The target is a SAM-dependent methyltransferase from Betaproteobacteria. Its binding site combines helices, a short stretch of strand and several loops.

Target sequence: MITTTIAELQSALRLLANDIAVSVPWDALHKWAGSNPLAVEHYAQLQGLWNEVWWEANRATPAPAVYLYHGSAKLTLVRESTLDDPPAVALQDLACISVPQ

Starting antibody Fv, numbered sequentially along each chain: VH: DVQLQESGPSLVKPSQTLSLTCSVTGDSSSSNFWSWIRKFPGNRLEYMGYVFVQGLAIYNPSLKSRISITRDTSKNQYYLDLNSVTTEDTATYYCANGGGEYWGQGTLVTVSA VL: DIVLTQSPATLSVTPGNSVSLSCRASQSIDNRLHWYQQKSHESPRLLIKYASRRVSGIPSRFRGRGRGTRFRLSINSVETEDFGMYFCQQAKGGIFTFGGGTKLEIK

The heavy chain meets target Y69 and H70 and a hydrophobic surface that includes W26, V40, Y43, V89, L94 and I97. The light chain covers the target's acidic, proline-containing loop from D84 to A88 and reaches D93. Below, antibody residues are marked heavy or light, and unmarked residues belong to the target. All structures and effects come from computation, with nothing measured in the laboratory.

The first candidate pairs heavy V53S with heavy E101L, and predicted binding is essentially unchanged. In CDR-H2, the serine trades valine's packing against H70 for a hydrogen bond to its backbone. In CDR-H3, leucine rests on P86 as glutamate did. Neither mutation is kept.

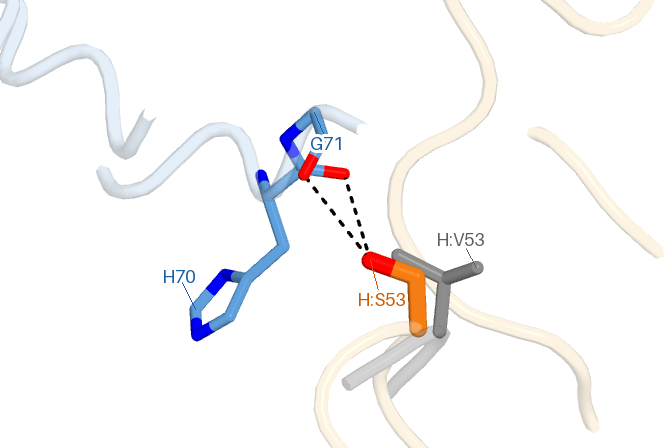
Heavy V53S beside target H70 and G71, with the old side chain gray, the new one orange and target residues blue. The close-ups each come from a single predicted structure, whose polar contacts are dashed; the text goes by what most predictions agree on, which may be fewer bonds.

With heavy L56V and light G94P, the design comes out behind in the prediction. The shorter valine in CDR-H2 leaves V40 and Y43 for L38, while the CDR-L3 proline presses against D93 and I97, which glycine only grazed. The antibody shifts, and heavy F33, heavy Y50 and heavy F52 all lose V89. Disrupting this aromatic cluster may outweigh the new contacts, though either mutation could be responsible.

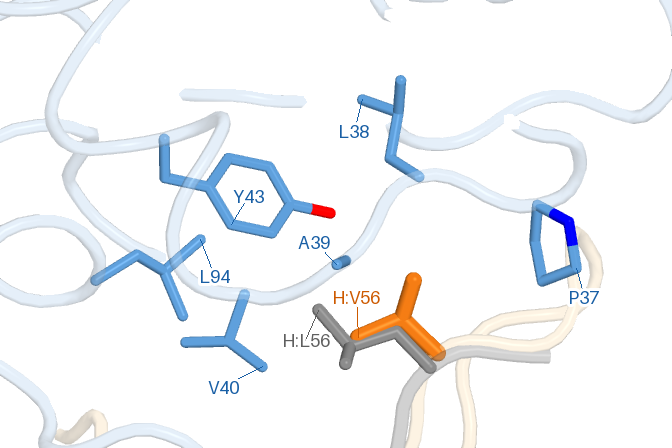
Heavy L56V with target L38, V40 and Y43.

Combining heavy Y50W and light G94L is expected to reduce affinity sharply. The CDR-H2 tryptophan still lies against V89, and leucine adds contacts with D93, L94 and I97. However, light R32 loses its salt bridge to D93, and the heavy chain loses part of its hold on H70. Added bulk seems to disturb neighboring interactions.

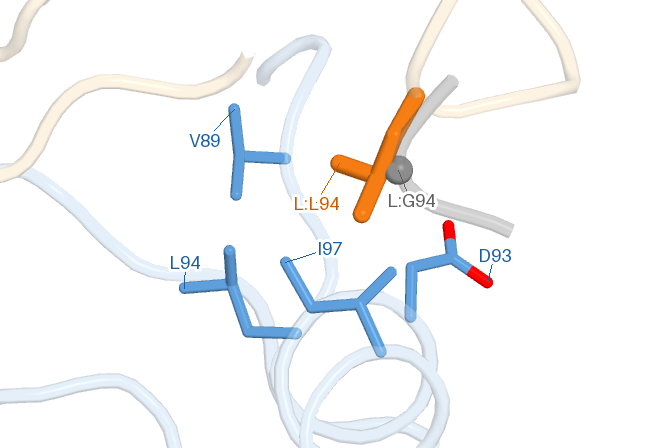
Light G94L with target V89, D93, L94 and I97.

Heavy I58S together with heavy G98A is strongly disfavored by the calculation. Serine removes a CDR-H2 side chain that sat against L94 and I97, and alanine adds a methyl group in CDR-H3 near P87. Lost hydrophobic contact and crowding are both plausible causes, but the complex cannot be modelled reliably enough to tell.

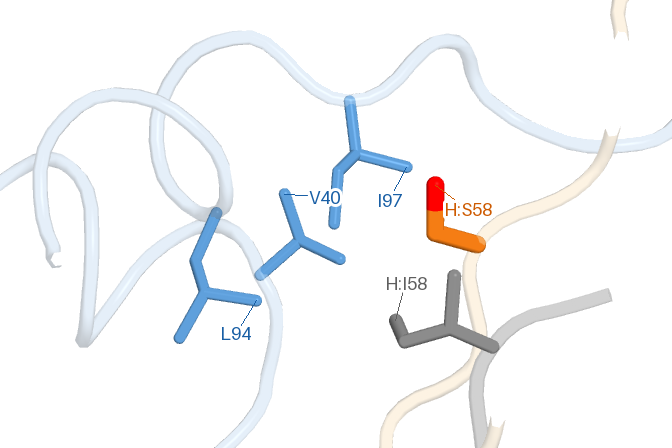
Heavy I58S with target V40, L94 and I97.

For heavy G98I alone, predicted binding is much weaker. Isoleucine reaches A88, but light H34 loses P87, heavy N32 loses a hydrogen bond to H70, and heavy E101 ends up near the similarly charged D85. The glycine probably provides room or a backbone shape that a branched side chain cannot preserve.

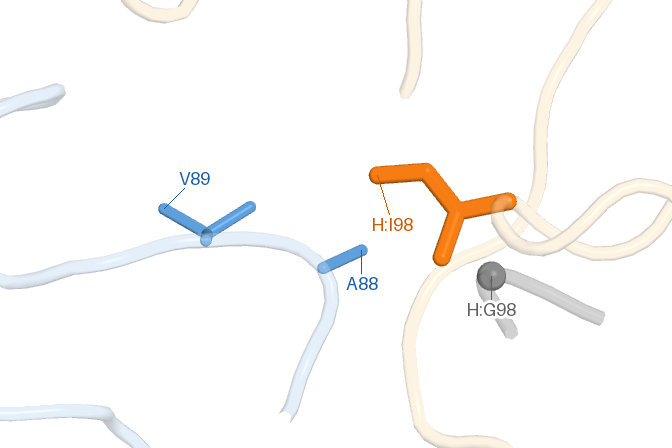
Heavy G98I with target A88 and V89.

Light F96N reduces predicted binding. The CDR-L3 phenylalanine lay against V89, whereas asparagine finds no stable partner, and light R53 also slips off L83. A small polar amide is likely a poor substitute for a ring beside a valine.

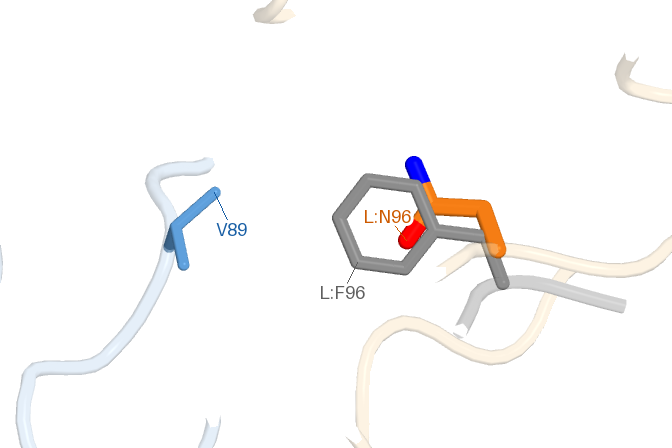
Light F96N with target V89.

Heavy N32D leaves predicted binding about the same. In CDR-H1, aspartate retains asparagine's packing on Y69 and H70 and its hydrogen bonds to H70, but drops the bond to the L68 backbone. Gains elsewhere, including a salt bridge from light K49 to D85, appear to offset lost packing, such as that of heavy Y50 on V89. The starting sequence remains the best design so far.

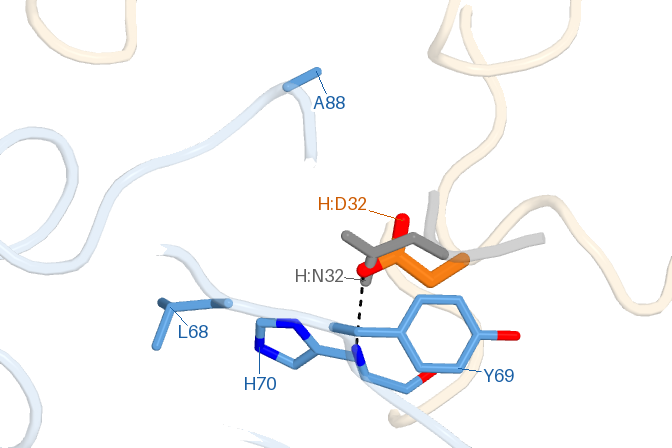
Heavy N32D with target L68, Y69 and H70.

The candidate carrying light Y50F and light G93K is disfavored by the calculation. Without its hydroxyl, the CDR-L2 ring loses the hydrogen bond to the A88 backbone and moves from P87 to P86. The CDR-L3 lysine keeps the backbone bond that glycine made to D93. This suggests the missing hydroxyl matters, although the pairing prevents a firm assignment.

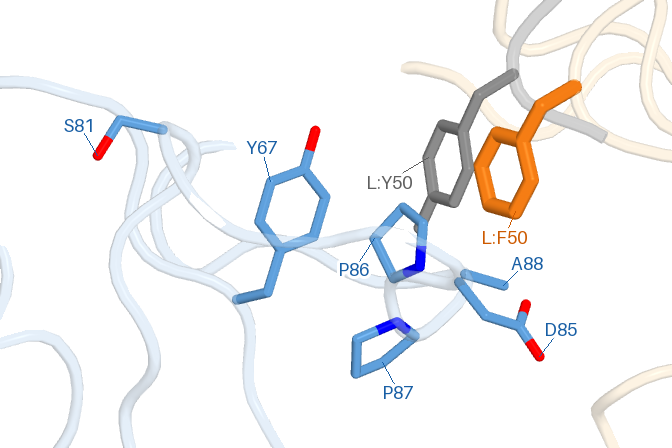
Light Y50F with target P86, P87 and A88.

Heavy Y50L comes out far behind in the prediction. Tyrosine lay against V89, and with leucine no dependable binding arrangement emerges. Hydrophobic character alone seems insufficient here, perhaps because the flat ring also supports nearby antibody side chains.

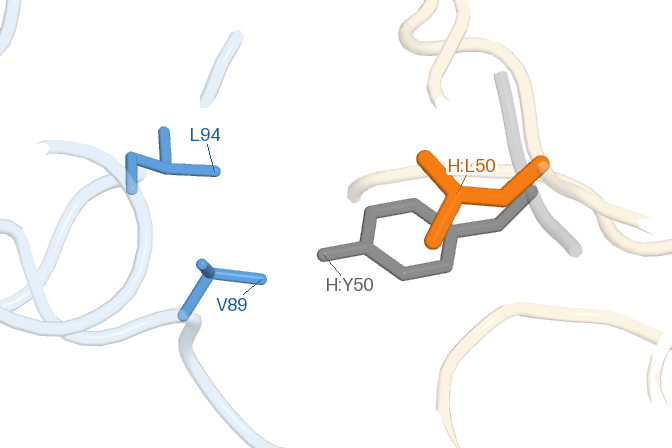
Heavy Y50L with target V89 and L94.

Heavy Q54E with light A91S is expected to enhance affinity. In CDR-H2, glutamine touched W26 and bonded to the S72 backbone. Glutamate keeps W26, adds packing against H30 and P37, and hydrogen bonds instead to H30 and the L38 backbone. A carboxylate is well suited to accepting bonds from histidine and a backbone amide. The CDR-L3 serine only skims A88 and D93, so glutamate is the likelier contributor, though it is not tested alone. Both mutations enter the best design so far.

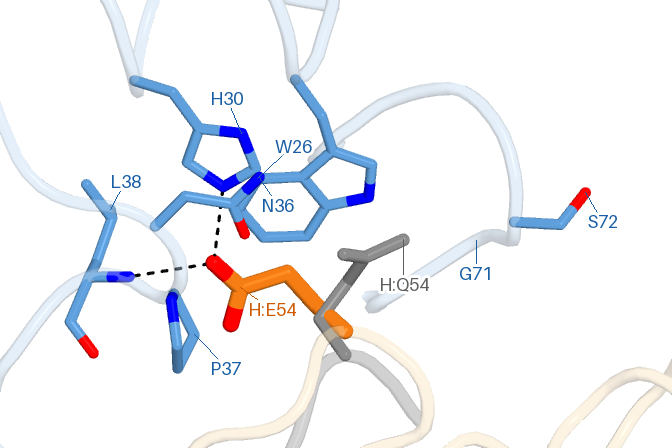
Heavy Q54E with target W26, H30, P37, L38 and S72.

On this new background, heavy F33W and light I95L make little difference to predicted binding. The CDR-H1 tryptophan covers A88 and V89 as phenylalanine did, and the CDR-L3 leucine makes fuller contact with I97. These conservative changes are tolerated together but are not carried forward.

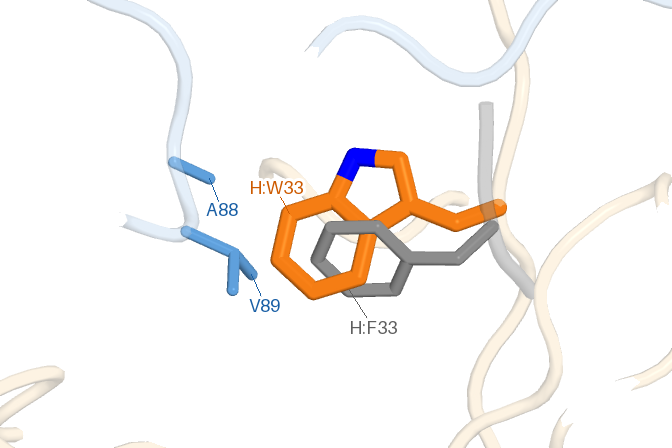
Heavy F33W with target A88 and V89.

When heavy G55D and light S91N are introduced, predicted binding is greatly reduced. The CDR-H2 aspartate replaces a glycine near P37 and makes no lasting target contact. Asparagine gains a hydrogen bond to the A88 backbone, while heavy F52 leaves H70 and meets L68. The loop may depend on glycine's flexibility, or asparagine may be too large for its position.

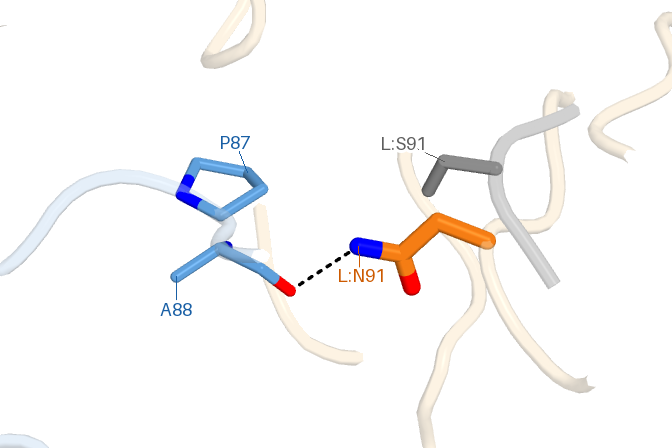
Light S91N with target P87 and A88.

Light R53T plus light G93E gives weaker predicted binding. In the best design so far, the CDR-L2 arginine forms a salt bridge with D84, which threonine cannot replace. Glutamate preserves the backbone bond to D93 but brings a negative charge near it. Both changes make the light chain more negative against an acidic surface, a likely reason for the setback.

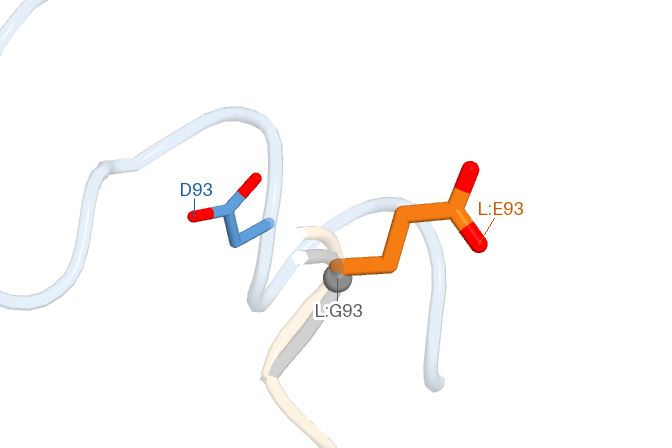
Light G93E with target D93.

Heavy N32D returns, now alongside heavy E54 and light S91, and comes out ahead in the prediction. In this background asparagine merely rests against H70, so aspartate restores packing on Y69 and a hydrogen bond to the H70 backbone. In the starting design asparagine already made those contacts, which may explain why the same mutation was neutral there. It joins the best design so far.

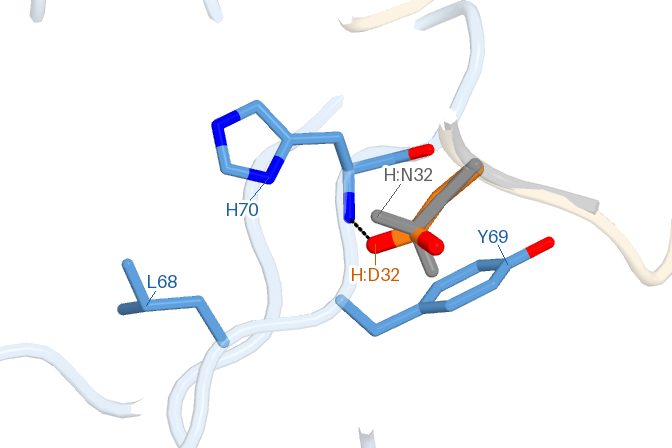
Heavy N32D beside target L68, Y69 and H70.

With light R53K, predicted binding is practically unchanged. Lysine keeps arginine's packing and hydrogen bond to the D84 backbone and adds a salt bridge to that residue. Either long, positive side chain seems to serve, and arginine stays.

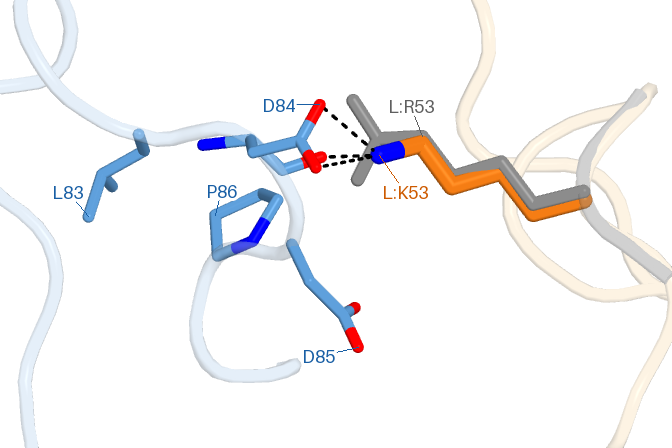
Light R53K with target L83, D84, D85 and P86.

Heavy S30H comes out about level in the calculation. Serine and histidine alike only brush Y69 from CDR-H1, so this position probably contributes little. The mutation is not retained.

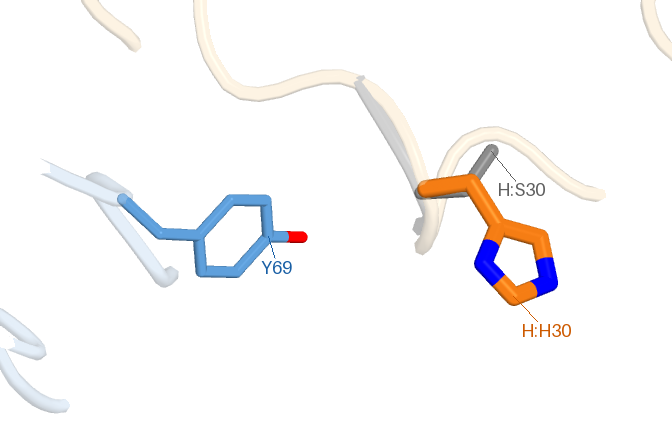
Heavy S30H with target Y69.

The best design overall carries heavy N32D, heavy Q54E and light A91S. Its predicted binding is stronger than that of the starting antibody, and its interface is modelled with confidence.

Final sequence: VH: DVQLQESGPSLVKPSQTLSLTCSVTGDSSSSDFWSWIRKFPGNRLEYMGYVFVEGLAIYNPSLKSRISITRDTSKNQYYLDLNSVTTEDTATYYCANGGGEYWGQGTLVTVSA VL: DIVLTQSPATLSVTPGNSVSLSCRASQSIDNRLHWYQQKSHESPRLLIKYASRRVSGIPSRFRGRGRGTRFRLSINSVETEDFGMYFCQQSKGGIFTFGGGTKLEIK

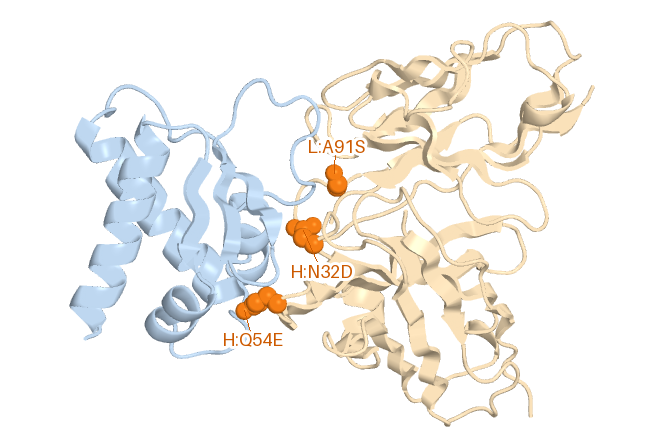
The whole final complex, with the target pale blue, the antibody pale orange and side chains that differ from the start as orange spheres.

Against this target, the predictions favor a hydrophobic center flanked by well-placed polar groups. Aromatic heavy F33 and heavy F52 cover V89, while aliphatic heavy L56 meets V40 and Y43 and heavy I58 meets L94 and I97. Heavy Y50 and light F96 are worth preserving: replacing either alone with a nonaromatic residue lowers predicted affinity, even though neither is a steady contact in the final model. Around this center, the favored combination is glutamate at heavy 54, facing H30 and the L38 backbone, with aspartate at heavy 32, facing Y69 and H70.

On the light chain, the predictions favor positive side chains at light 32, 49 and 53, opposite D93, D85 and D84 respectively, and probably tyrosine at light 50. They argue against bulk at heavy G98. With less certainty, because the mutations come in pairs, they also argue against enlarging heavy G55, light S91 or light G94, shortening heavy L56 or heavy I58, and adding negative charge near the target's aspartates. A new contact is of little use when making it displaces those already in place.